Mutations in a nanobody against an Idiomarina RanBP2-type domain-containing protein

Target sequence: MTLIYTRENKLLVENARNVLRMNGIETVMKNEFSSGAAGDLAPLDTWPELWLVDNTQLAKAQKLIEQIEVQANGDDWRCNQCQELNGSAFEVCWNCGAAAN

Starting nanobody (VHH) sequence: QVQLVESGGGLVQAGGSLRLSCGASGTDGSILIAGWYRQASGKQRELVASIDDYGRTKYADSVKGRFTISRDNAKNTVYLQMNSLKPEDTAVYYCKAALGAFGGADHYWGQGTQVTVSS

A model of the two together, with the target as the first chain:
């Protein structure tokens, strides 16, 4: 099994699992009952995790997850070199390494 | 074998800045999530900043507005820009990351880098 998605917000992980399931991709959720937050930030190892059962589906699963993330964010920037969408905290494109605008 | 290596720590005057780096090596997998923890002498290790694989960030209230977490996926590296440093920021800073696409991926810790802020 391969770790493919993890977020602090369980609802995001459940939504990703549902999208994958609707596309014939089986996953296992770990830390589904964890609530380890002390203060405002939950330790990373307490976040709900989504694990891909069939590793041959990895590329398809990653593409579906990417489509969910693209639709959810307004502060993102698009790379002029490869057209990939990047979150606001990326200093350079995650895909090709080109600098932000 | 996967390793996380921190750098950029040191001694700095209050009000100064430091930039920490955390590089992942020994893997073809990308960082899915990462965070910077700190541990002051005699205190519990605390998460101060986190970043996901889409680049969304969160910060502890004690560092919000002063610290910025970022990443460079081409170098498989996570950064912490620390501005307006205070003596209470003095701690060992640890990088932690979960790597995906590696098969059986785990969370990994760095060895830590000391940050000392003098008044």
């Amino acid at each position: 099994m391969t770790l493919i998605y993890t977020r602090e917000n369980k609802l995001l992980v459940e939504n990703a699992r549902n999208v994958l399931r609707m596309n014939g991709i089986e996953t296992v959720m770990k830390n589904e009952f964890s609530s380890g937050a002390a203060g405002d930030l939950a330790p990373l190892d307490t976040w709900p995790e989504l694990w891909l059962v069939d590793n041959t589906q990895l590329a398809k699963a990653q593409k579906l997850i990417e489509q969910i993330e693209v639709q959810a964010n307004g502060d993102d920037w698009r790379c002029n070199q490869c057209q990939e969408l990047n979150g606001s905290a990326f200093e350079v494109c995650w895909n090709c390494g080109a600098a932000a605008n | 074998q996967v390793q996380l290596v921190e750098s950029g720590g040191g001694l700095v005057q209050a009000g100064g800045s430091l930039r920490l780096s955390c590089g992942a090596s020994g893997t073809d997998g990308s960082i899915l999530i990462a965070g910077w923890y700190r541990q002051a002498s005699g205190k519990q290790r605390e998460l101060v900043a986190s970043i996901d694989d889409y680049g969304r960030t969160k910060y502890a209230d004690s560092v919000k507005g002063r610290f910025t977490i970022s990443r460079d996926n081409a170098k498989n590296t996570v950064y912490l820009q620390m501005n307006s440093l205070k003596p209470e920021d003095t701690a060992v800073y640890y990088c932690k990351a979960a790597l995906g696409a590696f098969g059986g991926a785990d969370h990994y810790w760095g060895q830590g880098t000391q940050v000392t802020v003098s008044s």

Residues are numbered sequentially along each chain, not by an antibody scheme. The target site combines a hydrophobic surface (L3, I4, L41, L44, W47), charged residues (R7, E8, D45, E49) and a loop from F90 to W94 that meets the binder's framework. All structures and binding effects here are computed, not measured. Mutations are always in the binder, and each mutant is compared with the template, the best design so far.

1. This mutant changes I to V at position 33, D to E at 52 and G to S at 100. In the template, I33 (CDR1) rests against target T6, L44 and W47, D52 (CDR2) pairs with target R7, and G100 (CDR3) grazes target L3. Should it bind worse? Result: No, it is predicted to bind better and becomes the template. V33 loses target L44, E52 keeps the salt bridge despite nearing target E69, and S100 hydrogen-bonds to the target's L3 backbone. That bond may help, but no mutation is tested alone.

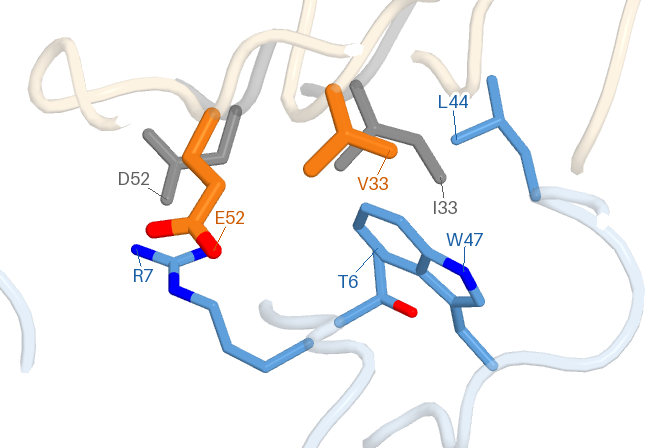
I to V at 33 and D to E at 52, with old side chains gray, new ones orange, and target T6, R7, L44 and W47 blue. Dashes in these pictures mark polar contacts in a single prediction; some don't hold up in repeat predictions, and the text doesn't count them.

2. The mutations are S to I at position 50 and H to V at 107. S50 (CDR2) touches target W47, while H107 (CDR3) contacts target L44 and D45 and hydrogen-bonds to E49. Is the predicted effect enhancing, neutral or detrimental? Result: Strongly detrimental, with no reliable bound arrangement. Crowding at 50 or loss of the histidine's bond could be responsible.

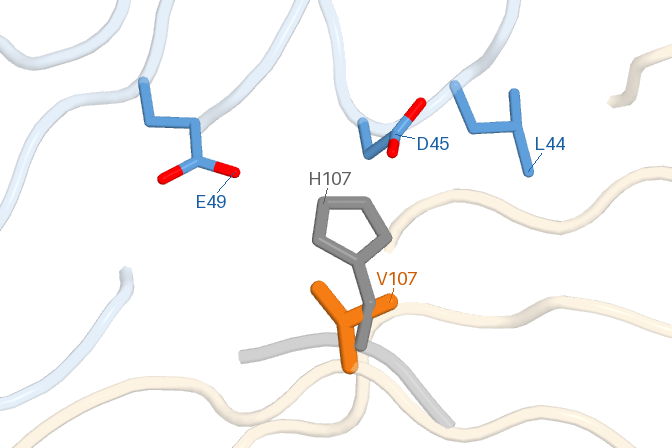
H to V at 107, overlaid on the earlier pose, with target L44, D45 and E49.

3. Here L becomes F at position 32 and R becomes Y at 56. L32 (CDR1) lies against target L3 and I4, and R56 (CDR2) sits near the similarly charged target R7. Can this mutant out-bind the template? Result: No, it is predicted to fall far short and cannot be placed reliably. Any relief of repulsion seems outweighed, perhaps by aromatic bulk.

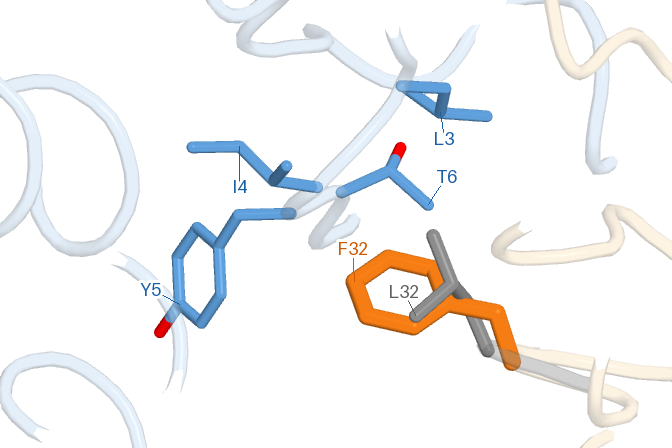
L to F at 32, overlaid on the earlier pose, with target L3 through T6.

4. L to F at position 32 now accompanies F to Y at 102. L32 meets target L3 and I4, and F102 (CDR3) meets target N55. Is this an upgrade or a downgrade? Result: A large predicted downgrade, with no dependable structure. Phenylalanine may fit poorly at 32, although the added hydroxyl at 102 could also matter.

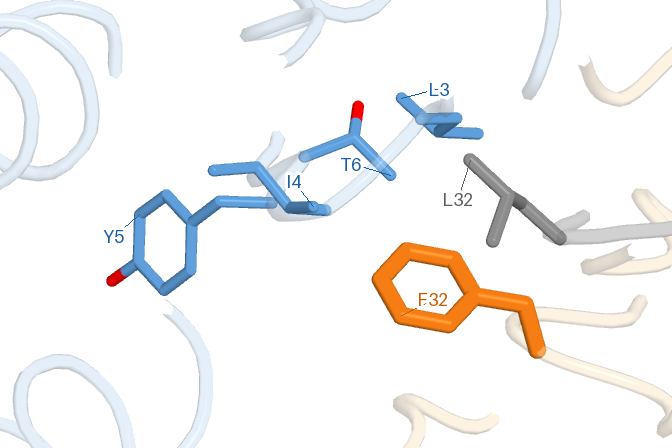
L to F at 32 beside target L3, I4, Y5 and T6.

5. CDR3 takes S to F at position 100, D to I at 106 and H to R at 107. S100 bonds to the target's L3 backbone, D106 touches target W51 near E49, and H107 bonds to that glutamate. Does the mutant retain less affinity? Result: Yes, far less is predicted, and its placement is uncertain. Larger side chains may disrupt the loop's hydrogen bonds.

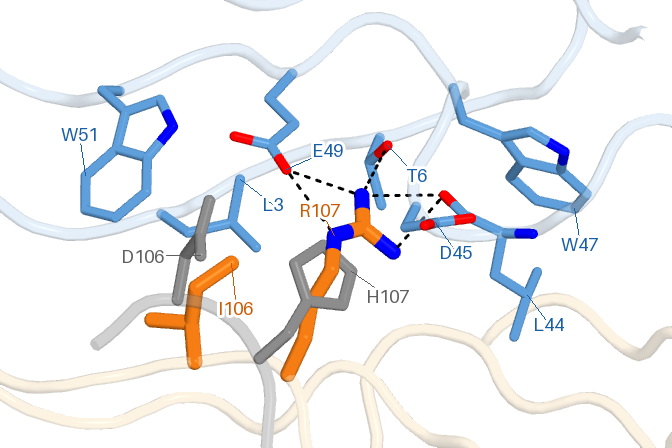
H to R at 107 and D to I at 106, with target L44, D45, E49 and W51.

6. The only mutation is K to R at position 58 in CDR2, where lysine forms a salt bridge with target E8 and touches L41. Should binding be worse? Result: Yes, it is predicted to be worse. Arginine keeps both interactions, so the contacts do not explain the loss.

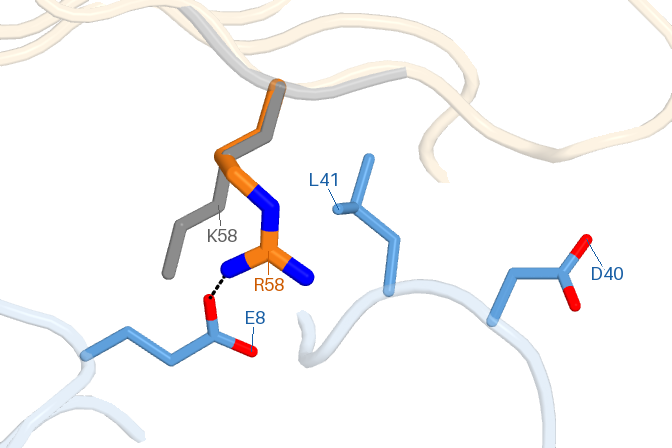
K to R at 58, with the old binder overlaid on the new pose, beside target E8, D40 and L41.

7. This mutant has D to S at position 106 and H to P at 107. D106 contacts target W51, and H107 contacts target L44, D45 and E49. How should the predicted effect be classified? Result: Strongly detrimental, with no trustworthy complex. Proline cannot supply histidine's hydrogen bond and may distort CDR3.

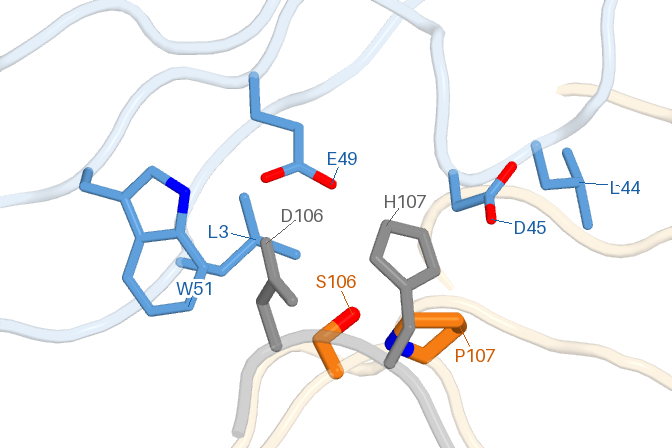
D to S at 106 and H to P at 107, with target L44, D45, E49 and W51.

8. The changes are A to L at position 34, Y to H at 54 and K to Y at 58. A34 (CDR1) brushes target L44, Y54 (CDR2) lies along target helix residues E66 and E69, and K58 pairs with target E8. Can the mutant beat the template? Result: No, predicted binding falls far short, and no clear pose emerges. Losing the lysine's charge is one plausible cause.

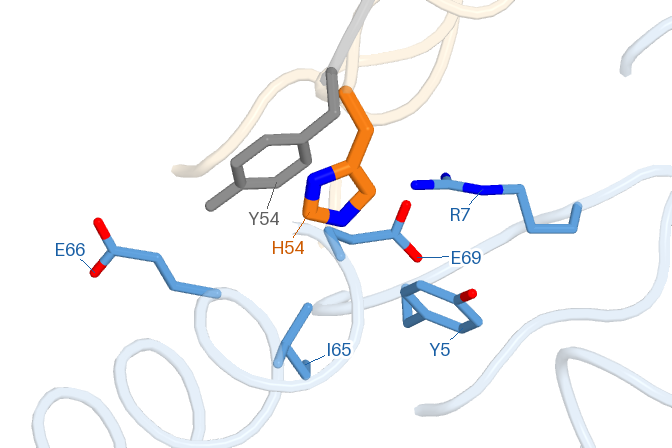
Y to H at 54, overlaid on the earlier pose, with target R7, E66 and E69.

9. A to P at position 34 comes with D to S at 53 and Y to R at 54. A34 skims target L44, D53 forms a salt bridge with target R7, and Y54 touches target E66 and E69. Upgrade or downgrade? Result: A large predicted downgrade, without a reliable pose. Removing an acid and adding a positive charge near target R7 may be unfavorable, as may proline in CDR1.

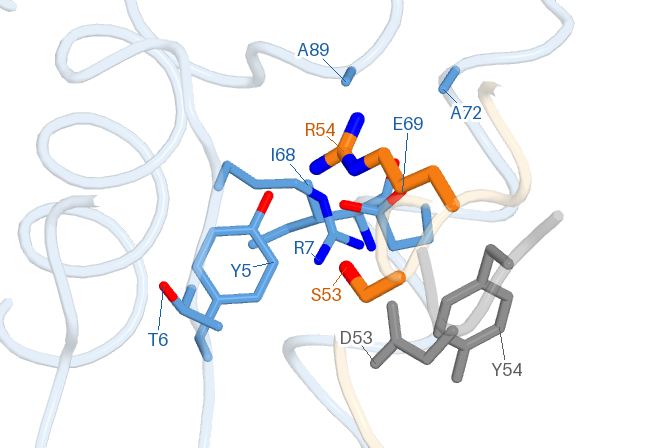
Y to R at 54 and D to S at 53, overlaid on the earlier pose, with target Y5, R7 and E69.

10. The mutation is D to G at position 106, where aspartate touches target W51 and lies near E49. Does the mutant retain less affinity? Result: No, it is predicted to hold more and becomes the template. G106 only brushes target L3 and W51, but binder A101 gains a backbone hydrogen bond to target T2, and binder A105 meets target T2 and L3. Removing the acid probably eases repulsion and lets the loop settle.

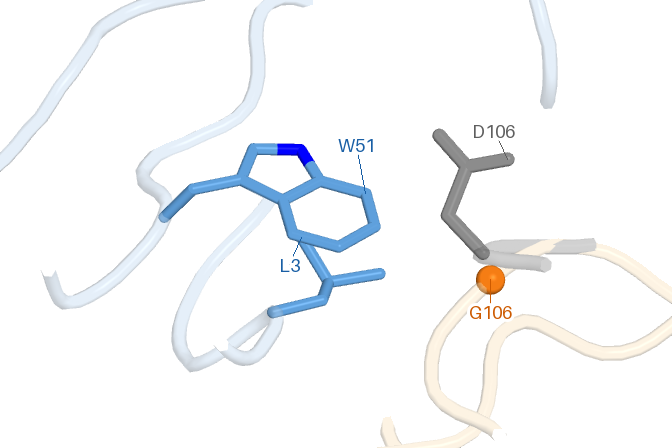
D to G at 106, with the old binder overlaid on the new pose, beside target L3 and W51.

11. This mutant combines L to F at position 32, K to I at 58 and A to Q at 105. L32 touches target L3 and I4; K58 engages target E8, D40 and L41; A105 meets target T2, L3 and W51. Should it bind worse? Result: Yes, far worse in the prediction, with no credible placement. Added bulk or the lost salt bridge could explain this.

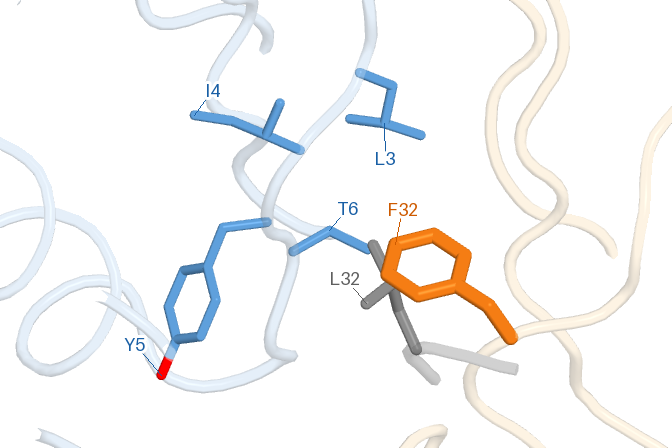
L to F at 32 with target L3 through T6.

12. CDR3 receives A to L at position 98 and A to G at 105. A98 scarcely reaches target L3, while A105 contacts target T2, L3 and W51. Is the predicted effect enhancing, neutral or detrimental? Result: Enhancing, and both mutations enter the template. L98 nestles against target L3, T6 and L44. G105 makes little contact, but the backbones of binder G103 and G104 bond to target T2 and M1. Better filling and a more pliable loop may outweigh losses such as binder K96's salt bridge to target D45.

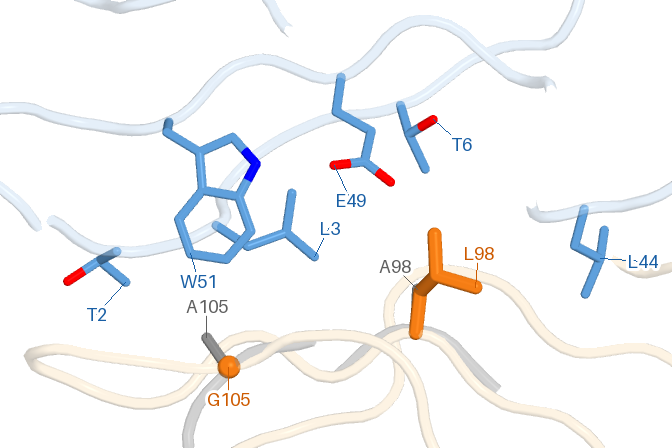
A to L at 98 and A to G at 105, with target T2, L3, T6, L44 and W51.

13. The mutations are E to D at position 52, L to A at 98 and H to Y at 107. E52 engages target R7 and W47, L98 target L3, T6 and L44, and H107 target D45 and E49. Can this out-bind the template? Result: No, it is predicted to fall far short. Y107 bonds to target L44 and E49, but D52 loses target W47, A98 hardly makes contact, and the framework releases target E91. Lost packing may contribute.

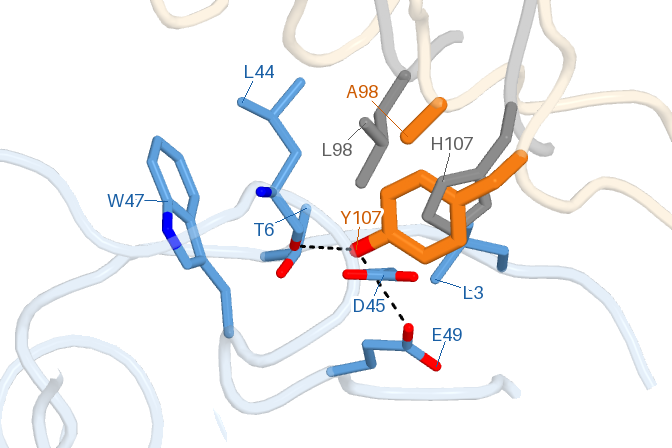
H to Y at 107 and L to A at 98, with target L3, T6, L44, D45 and E49.

14. Y to H at position 54 joins K to F at 58 and H to Y at 107. The old residues meet target E66 and E69, E8 and D40, and D45 and E49, respectively. Upgrade or downgrade? Result: A large predicted downgrade, with the complex uncertain. Phenylalanine cannot replace lysine's polar bonds, though any of these changes may contribute.

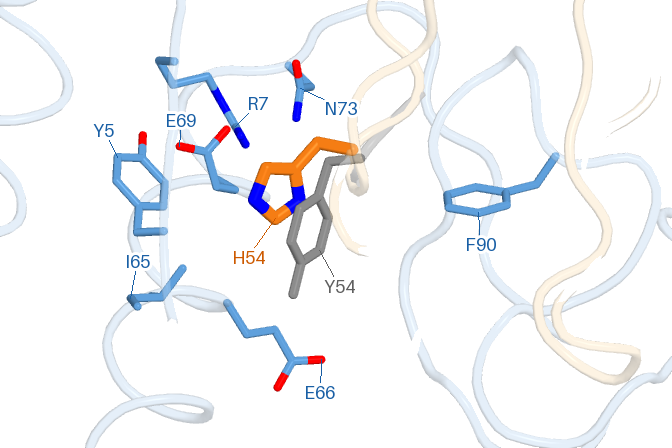
Y to H at 54, overlaid on the earlier pose, with target E66, E69 and N73.

15. The change is G to E at position 103 in CDR3, whose backbone bonds to target T2. Does the mutant retain less affinity? Result: No, predicted affinity is about the same, and the template stays. E103 finds no steady partner, while binder A101 and F102 gain backbone bonds to target T2 and N55. The loop seems to trade one set of contacts for another.

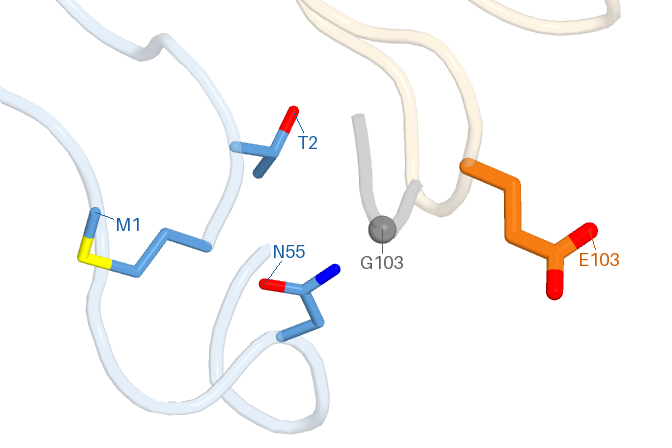
G to E at 103 with target M1, T2 and N55.

16. H to Y at position 107 appears alone, replacing the histidine that touches target D45 and bonds to E49. Should binding be worse? Result: Yes, it is predicted to be far worse. Y107 lies against target L3 and L44 instead, the pose shifts, and binder R19 and L32 lose their contacts. The larger ring probably fits poorly with the rest of the interface.

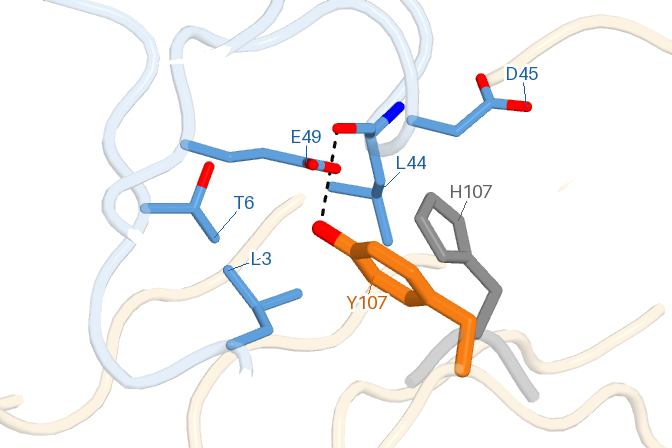
H to Y at 107 with target L3, L44, D45 and E49.

17. This mutant has L to N at position 98 and L to T at 99. L98 contacts target L3, T6 and L44, while L99 only grazes target L3. How should the predicted effect be classified? Result: Strongly detrimental. Both new residues touch the target only lightly. Polar asparagine likely suits this hydrophobic patch poorly, though T99 may also affect the loop.

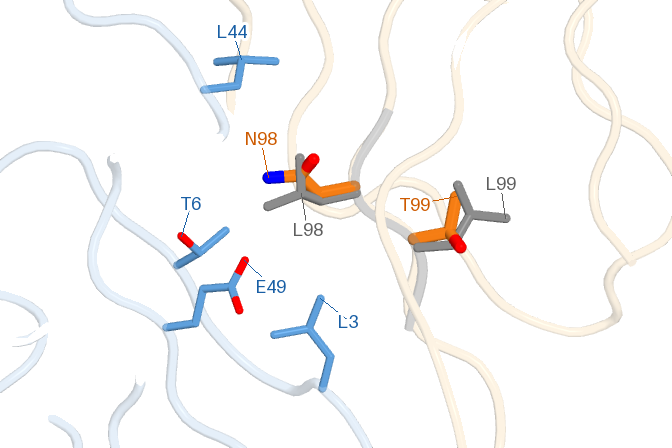
L to N at 98 and L to T at 99, with target L3, T6, L44 and E49.

The best design is mutant 12, carrying V33, E52, L98, S100, G105 and G106. It is predicted to bind far better than the start, with moderate confidence in its interface.

Final sequence: QVQLVESGGGLVQAGGSLRLSCGASGTDGSILVAGWYRQASGKQRELVASIEDYGRTKYADSVKGRFTISRDNAKNTVYLQMNSLKPEDTAVYYCKALLSAFGGGGHYWGQGTQVTVSS

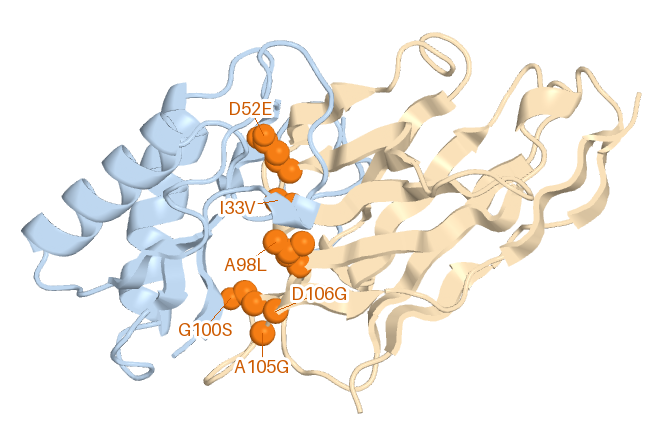
The final complex, with the target pale blue, the binder pale orange and side chains that differ from the start as orange spheres.

The predictions favor aliphatic binder residues at 32, 33 and 98 against the target's L3, I4, T6, L44 and W47 surface. They favor binder acids at 52 and 53 for target R7, tyrosine at 54 along the target helix, and lysine at 58 for target E8. In CDR3, serine at 100 and glycines at 105 and 106 accompany hydrogen bonding to the target's first residues, while histidine at 107 bonds to target E49. Binder framework residues R19 and S70 to N73, never varied, meet the target's F90 to W94 loop.

Single mutations argue against arginine at 58, aspartate at 106 and tyrosine at 107. Phenylalanine at 32, replacements at 34 or 54, and a small or polar residue at 98 also look unfavorable, although that evidence comes only from combined mutations.